# Fitting a Minibinder to an M23 Peptidase Domain

How does one small protein complement a surface that is greasy in one place and charged in the next? This site, on a peptidase M23 domain-containing protein from Actinomycetes, sets valines and a phenylalanine among arginines and histidines. Nonpolar groups gain from being covered, while polar groups need new partners to make up for the water they lose.

The target sequence is: MPLTLLLSILLALPVPHFGWPVDSARVVRRFDPPPQRWLPGHRGVDLSAPPGAVVRAAGAGTVVFVGTVAGNGVVSVSHAGGLRTTYQPVLARVTRGDHVAAGDELGLLAAGHPGCPTPACLHWGLRRGDVYLDPLALLGLGRVRLLPVERRGQR

The starting design, an 88-residue minibinder, is: EDNELEDMLDVIENRPLYRSNYEQVVREIVEVFERAGAEYYVVRRPDGSTRFTVTERRGGRVVYYEILLSVEGDEIVLEYSKEEEEEQ

Co-folded model of the target and the binder:
Amino acid sequence: MPLTLLLSILLALPVPHFGWPVDSARVVRRFDPPPQRWLPGHRGVDLSAPPGAVVRAAGAGTVVFVGTVAGNGVVSVSHAGGLRTTYQPVLARVTRGDHVAAGDELGLLAAGHPGCPTPACLHWGLRRGDVYLDPLALLGLGRVRLLPVERRGQR
Amino acid sequence: EDNELEDMLDVIENRPLYRSNYEQVVREIVEVFERAGAEYYVVRRPDGSTRFTVTERRGGRVVYYEILLSVEGDEIVLEYSKEEEEEQ
């Protein structure tokens, strides 16, 4: 009885779902975080897509940032588990405080991403707190840090 | 929680921004201070970096920021610190 009830409850709980933020995405630059915070690196992934492609929330959440950085529109979404995703360059069609489901439109992809081998690329970032993570991990595609605690007398 | 300046600073750390956009990024940071009604100073340093000293008042609290914007290689980098206290 209790085990059956617990199993039913677990199966009924919502499971977070994340998907691609653009249709027909192609990864053109992978996650490559810097060894030190103040060094250059790539704290997300770059996805090629046509200019004007719909940029969608990768998962359910609340829009926490809509603004302009380096002349380009940026949207950030806060998700369960302390996760935050960021999308740029985007012509935003959402407002701070909006609730979104996975796949809901955030705006349209703009051109002008430096180093993009196509007319437009989306920079898609993921972090938890101050730690940047590979957003492809949300899709089951990124590197998984499976192990290990390298201990040299330090916790 | 809801803080446009901190959200802006987080975005700057997240994406690669390049030296060719440096002055635009400085302007955009200042625009956030202006919208927030914050008291601020901007100091251009001889090494090309820019320091922002910011005081923002939020619901009976005062938040102080020290923000350093600089270039490492061809990429813009940012460091900041913050302190809060109760307004007298």
């Amino acid at each position: 009885m209790p085990l059956t009830l617990l199993l039913s409850i677990l199966l009924a709980l919502p499971v977070p779902h994340f998907g691609w933020p653009v249709d027909s995405a192609r990864v053109v630059r992978r996650f490559d975080p810097p060894p030190q915070r103040w060094l250059p690196g790539h704290r997300g992934v770059d996805l090629s897509a046509p200019p004007g492609a719909v940029v969608r929330a990768a998962g359910a959440g609340t829009v926490v940032f809509v603004g302009t950085v380096a002349g380009n529109g940026v949207v950030s979404v806060s998700h369960a588990g302390g996760l935050r995703t960021t999308y740029q360059p985007v012509l935003a069609r959402v407002t701070r405080g909006d609730h979104v489901a996975a796949g809901d439109e955030l705006g349209l992809l703009a051109a002008g991403h430096p180093g993009c081998p196509t007319p437009a690329c989306l920079h898609w970032g993921l972090r938890r707190g101050d730690v940047y993570l590979d957003p492809l991990a949300l899709l089951g595609l990124g590197r998984v840090r499976l192990l290990p605690v390298e201990r040299r007398g330090q916790r | 929680e809801d803080n446009e300046l901190e959200d802006m600073l987080d975005v700057i750390e997240n994406r690669p921004l390049y030296r060719s956009n440096y002055e635009q990024v400085v302007r955009e940071i200042v625009e956030v201070f202006e919208r927030a009604g914050a008291e601020y100073y901007v100091v251009r340093r001889p090494d090309g970096s820019t320091r922002f000293t910011v005081t923002e008042r939020r619901g009976g609290r005062v938040v102080y920021y020290e923000i350093l914007l600089s270039v490492e290689g061809d990429e813009i980098v940012l460091e900041y610190s913050k302190e809060e206290e109760e307004e007298q």

Every structure and every verdict on binding here is computed, and none is measured. Each step makes one or more replacements in the working design, the best version up to that point, and is judged against it.

## Glu75→His

What does histidine do in place of glutamate in the binder's fourth strand? The predicted stability of the complex stays about the same.

Glu75 rests against the target's Pro40 and hydrogen-bonds to the backbone of Gly41, whereas His75 makes no lasting contact. Other contacts shift too, with the binder's Arg15 reaching target His113 but losing its hydrogen bond to Gln88. The glutamate's interactions appear dispensable, but histidine offers no advantage and is not kept.

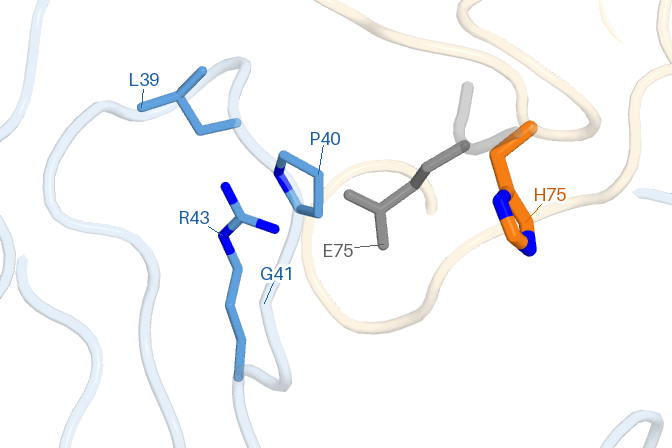
Glu75→His near the target's Pro40 and Gly41, with the old side chain in gray, the new one in orange and target residues in blue. Each close-up shows one of several predicted models, with close polar atoms joined by dashes; the text follows the consensus of the predictions, so the two can differ.

## Asn14→Tyr

Can tyrosine take the place of asparagine in the binder's first helix? This replacement is predicted to destabilize the complex.

Asn14 hydrogen-bonds to the target's His123 and the backbone of Arg43, and lies against Tyr132. The tyrosine variant cannot be placed reliably on the target, so its contacts are unknown. Perhaps the long, rigid side chain is too much for this polar recess. Asn14 stays.

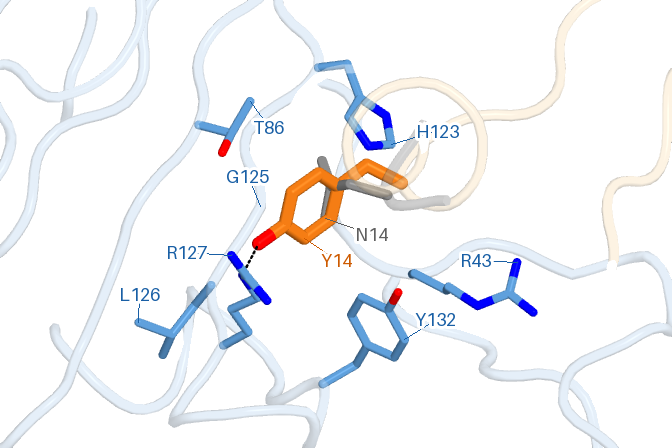
Asn14→Tyr with the target's Arg43, His123, Arg127 and Tyr132.

## Asp7→Ile

What if an acid earlier in that helix becomes a branched hydrocarbon? The change is predicted to stabilize the complex.

Asp7 touches the target's Phe65 and forms a salt bridge with Arg84. Ile7 gives up the bridge and covers both Val64 and Phe65. The binder's Glu4 also settles against Phe65, while its Asp2 loses a salt bridge to Arg96. Burying nonpolar surface seems to be worth more here than those charge pairs, and Ile7 enters the working design.

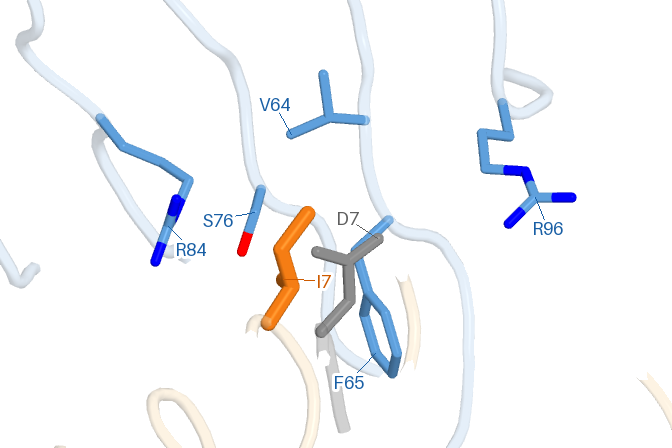
Asp7→Ile beside the target's Val64, Phe65 and Arg84.

## Asn14→His

How does histidine fare at binder position 14? Predicted stability is essentially unchanged.

In the working design, Asn14 hydrogen-bonds to the target's His123. His14 lies against Thr86, His123, Gly125 and Tyr132, and hydrogen-bonds to the backbone of Arg43, while its own backbone bonds to His123. Elsewhere, the binder's Glu13 loses a salt bridge with target Arg127. A compact polar ring apparently fits, but more contacts need not mean a better complex. Asparagine remains.

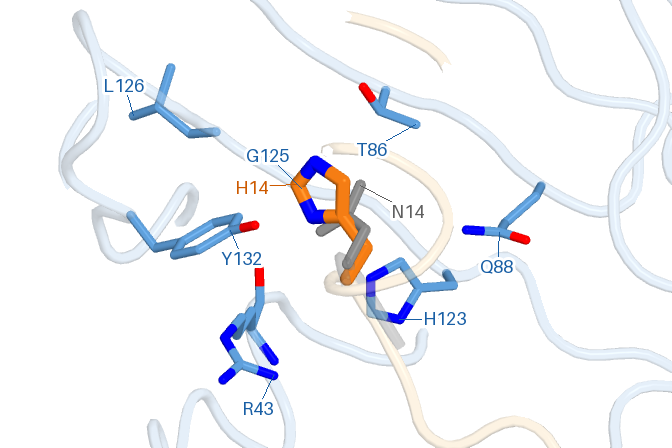
Asn14→His among the target's Arg43, Thr86, His123 and Tyr132.

## Glu72→Arg

Does reversing a charge in the binder's third strand matter? It is predicted to stabilize the complex, and Arg72 is carried forward.

Neither side chain holds a contact with the target in this comparison. The only new interaction is a hydrogen bond from the binder's Asp2 to target Ser78. An effect on this acidic binder's overall charge or fold is possible, but the contacts do not explain the gain.

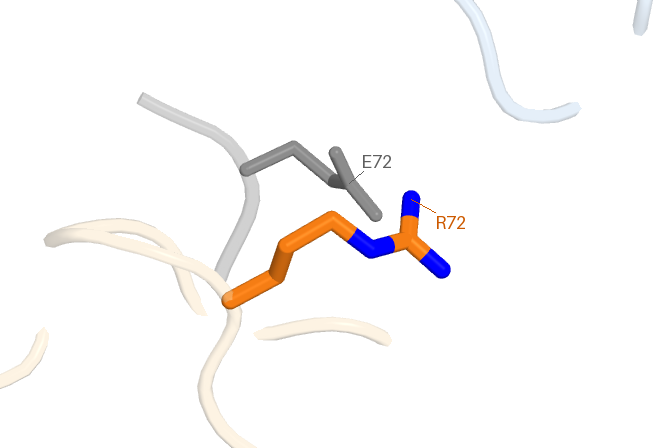
Glu72→Arg, with no target residue close enough to be drawn.

## Arg15→Glu

What about the opposite reversal, in the loop after the binder's first helix? The predictions have this replacement stabilizing the complex.

Arg15 lies against the target's Gln88 and His123. Glu15 nestles against His113 and His123 and hydrogen-bonds to both, although the binder's Asn14 loses its own bond to His123. Histidines can donate hydrogen bonds to a carboxylate, which may be enough to outweigh the repulsion from the target's nearby Asp46. Glu15 joins the working design.

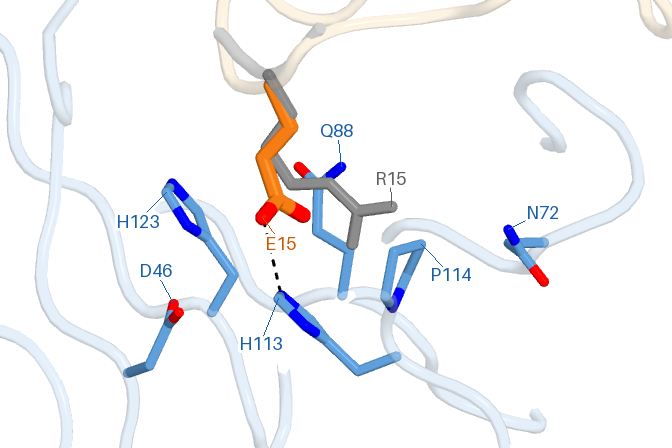
Arg15→Glu near the target's Asp46, Gln88, His113 and His123.

## Val11→Ile + Asn14→Glu

What happens when the first helix receives a larger hydrocarbon and a new acid at once? Together they are predicted to stabilize the complex, and both are kept.

Ile11 meets the same target residues as Val11, namely Phe65, Val69 and Val74, and its extra carbon may fill that space better. Asn14, by now bonded to target Gln88, gives way to a glutamate that hydrogen-bonds to His123 and lies against it and Tyr132. The binder's Glu13 also regains its salt bridge with Arg127. Neither replacement is tested alone, so the credit belongs to the pair.

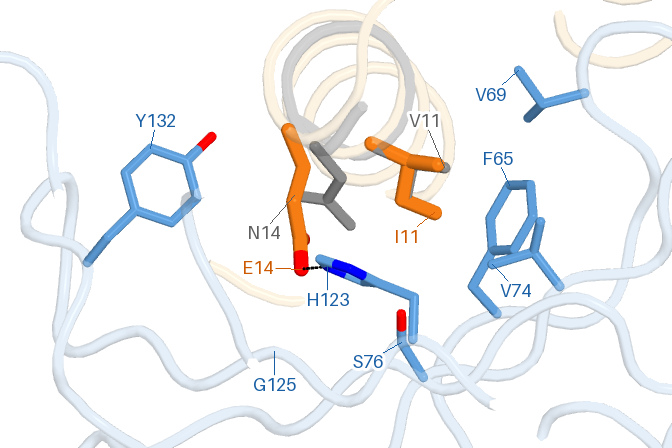
Val11→Ile + Asn14→Glu with the target's Phe65, Val69, Val74, His123 and Tyr132.

## Tyr41→Arg

Does a positive charge in the binder's first strand make a difference? The complex is predicted to be about as stable as before.

Neither the tyrosine nor the arginine engages the target, and no contacts change elsewhere. Unlike the arginine at position 72, this one brings no benefit, so Tyr41 stays.

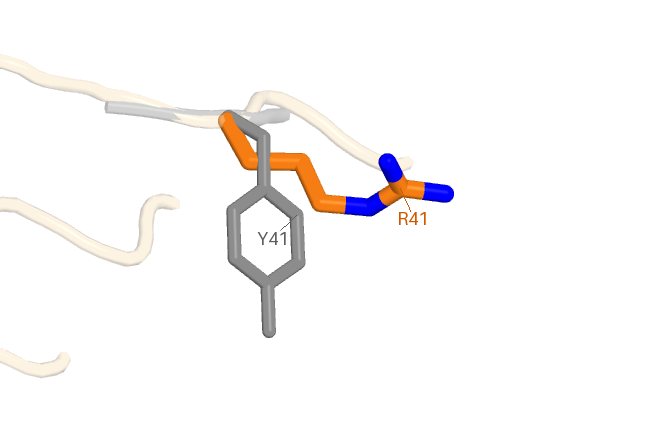
Tyr41→Arg, with no target residue within drawing range.

## Ala36→His + Glu75→His

How do histidines in the binder's second helix and fourth strand behave together? The pair is predicted to destabilize the complex and is set aside.

Neither position now keeps contact with the target, before or after replacement. The binder's Leu17 and Tyr18 gain contacts with target Ala70 and Pro114, respectively, which does not account for the loss. His75 was neutral earlier, but in a different working design, so His36 cannot be blamed alone.

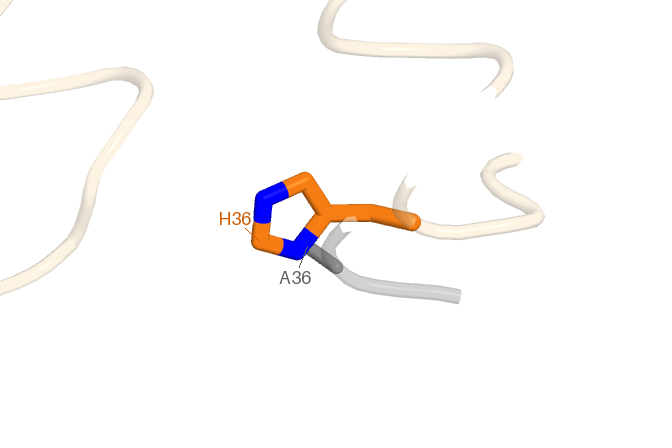
The Ala36→His replacement, with no target residue near enough to show.

## Phe33→Ile

What comes of exchanging a ring for a branched chain in the binder's second helix? The predicted stability hardly moves.

Neither residue settles against the target. Both are hydrophobic, so isoleucine may serve the binder's own fold about equally well. The working design retains Phe33.

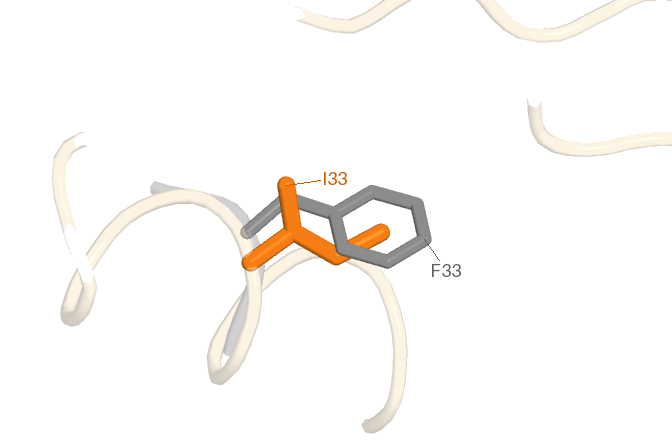
Phe33→Ile, too far from the target for any of its residues to be drawn.

## Met8→Tyr

Can an aromatic ring stand in for methionine in the first helix? Tyrosine here is predicted to destabilize the complex.

Both side chains lie against the target's Phe65 and Val69, while the binder's Leu17 shifts from Val69 to Ala70. Flexible methionine may mould itself to this nonpolar surface better than a rigid ring bearing a hydroxyl. Having the same neighbours does not guarantee the same fit, and Met8 is retained.

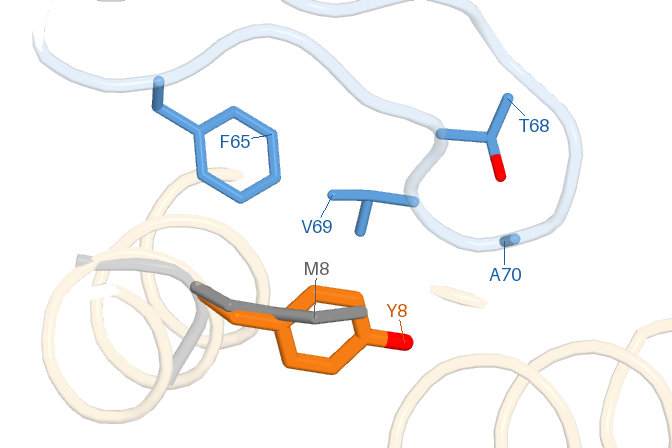
Met8→Tyr against the target's Phe65 and Val69.

## Glu79→Asp

What is the effect of shortening an acid in the binder's fourth strand? It is predicted neither to stabilize nor to destabilize the complex appreciably.

The charge is preserved, and neither side chain has a regular partner on the target, so there is little for the interface to register. Glu79 remains.

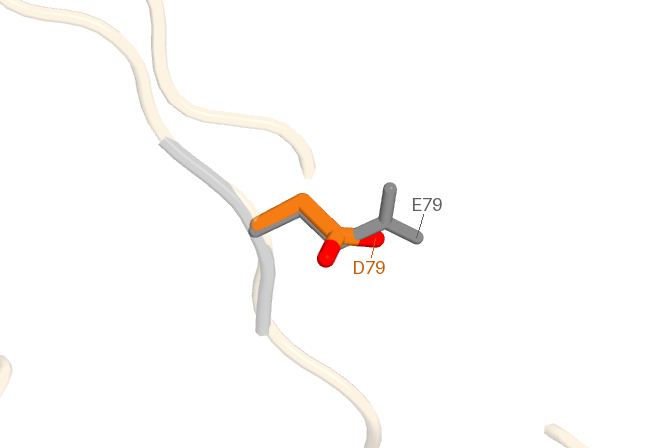
Glu79→Asp, with no target residue close enough to appear.

## Leu78→Val

And what if the neighbouring leucine shrinks to valine? Predicted stability again holds level.

Neither residue maintains contact with the target. Valine is nonpolar and generally suits strands, so the binder may simply absorb the change. Leu78 is left in place.

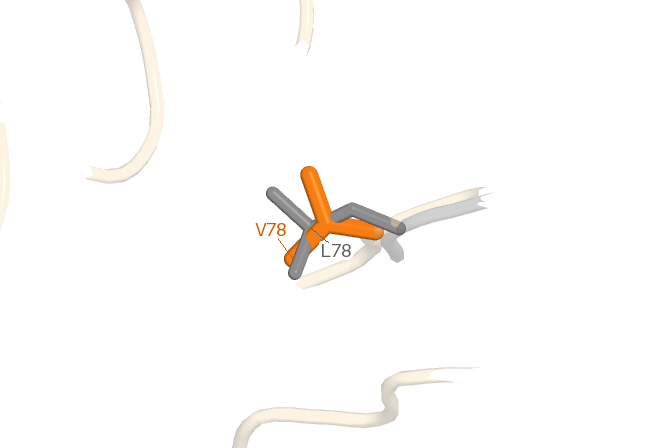
Leu78→Val, with no target residue drawn because none is near.

## Glu14→Ile

Could binder position 14 take a hydrocarbon in place of its acid? The replacement is predicted to destabilize the complex severely.

Ile14 still touches the target's His123 and Tyr132, but it cannot make the glutamate's hydrogen bond to His123. Its neighbours suffer too: the binder's Glu15 loses its bond to His113, and Glu13 no longer rests against Tyr132. Isoleucine probably covers polar groups without satisfying them, which would fit the tolerance for asparagine and histidine here. Glu14 stays.

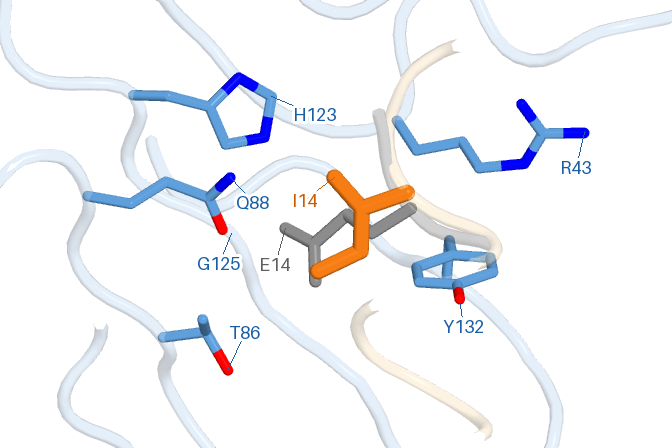
Glu14→Ile among the target's Gln88, His123 and Tyr132.

## Glu28→Met

What does an uncharged side chain of similar length do in the binder's second helix? Methionine is predicted to destabilize the complex by a wide margin.

Glu28 lies along the target's Thr68, Val69 and Ala70, hydrogen-bonding to Thr68 and to the backbone of Ala70 and Gly71. Met28 keeps only the contact with Val69, and the binder's Val25 loses touch with Ala70. Exposed backbone NH groups make good partners for a carboxylate, and methionine's sulfur is probably a poor substitute. Glu28 is kept.

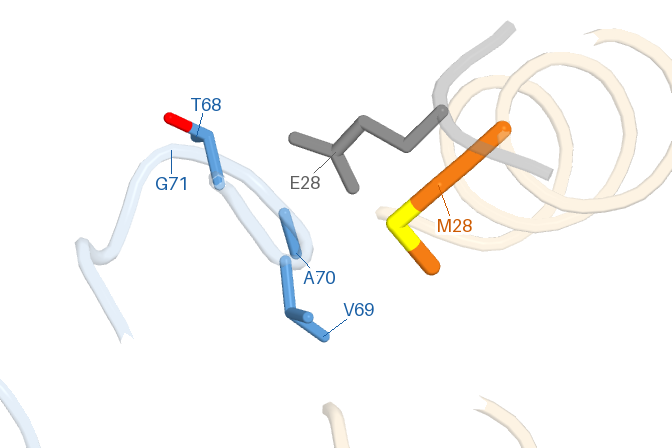
Glu28→Met beside the target's Thr68, Val69, Ala70 and Gly71.

## Glu28→Tyr

How does tyrosine, with its ring and hydroxyl, fare at the same position? It too is predicted to destabilize the complex greatly.

Tyr28 touches the target's Thr68 and Val69 and hydrogen-bonds to the backbone of Thr68, but the glutamate's bonds to Ala70 and Gly71 are gone. The binder's Asn21 and Val25 also come away from Ala70. Both replacements at this position suggest that the grip on this target loop is what counts, and the glutamate remains.

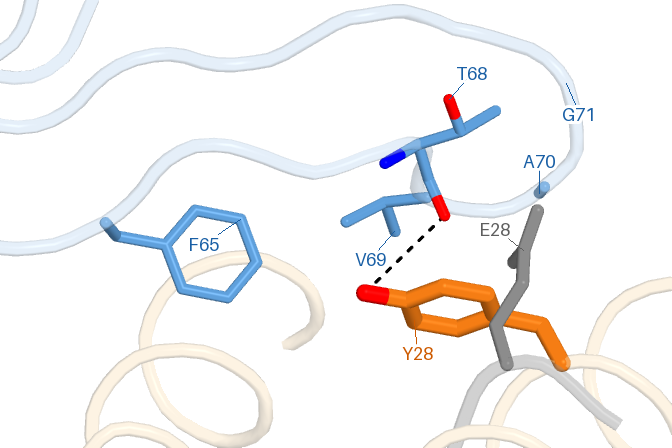
Glu28→Tyr with the target's Thr68, Val69, Ala70 and Gly71.

## The resulting design

The best design carries Asp7→Ile + Val11→Ile + Asn14→Glu + Arg15→Glu + Glu72→Arg. It is predicted to form a far more stable complex than the starting design, and its interface is modelled with confidence.

Its sequence is: EDNELEIMLDIIEEEPLYRSNYEQVVREIVEVFERAGAEYYVVRRPDGSTRFTVTERRGGRVVYYEILLSVRGDEIVLEYSKEEEEEQ

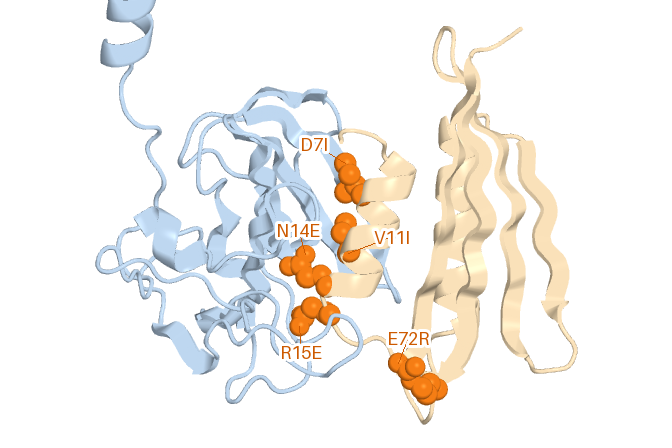
The whole final complex, with the target in pale blue, the binder in pale orange and the side chains that differ from the start as orange spheres.

## What this target wants from a binder

Over the target's Val64, Phe65, Val69 and Val74, the predictions favor aliphatic side chains from the binder's first helix: Ile7, Met8 and Ile11, the last supported only as part of a pair. Isoleucine is preferred at position 7 even at the cost of a salt bridge, while tyrosine is disfavored at position 8.

Around that patch, they favor well-placed acids. The binder's Glu14 and Glu15 hydrogen-bond to target His123, with Glu15 also reaching His113. Its Glu28 grips the target's Thr68 and the backbone of Ala70 and Gly71. Binder Asp10 and Glu13, though never replaced, form modelled salt bridges among the target's Arg37, Arg84 and Arg127. Away from the interface, Arg72 is favored for reasons that remain unclear.

Above all, the predictions argue against giving up the polar anchors. Position 14 needs a hydrogen-bonding side chain of moderate size, so isoleucine and tyrosine are best avoided, and position 28 needs its carboxylate, for which neither methionine nor tyrosine is predicted to substitute.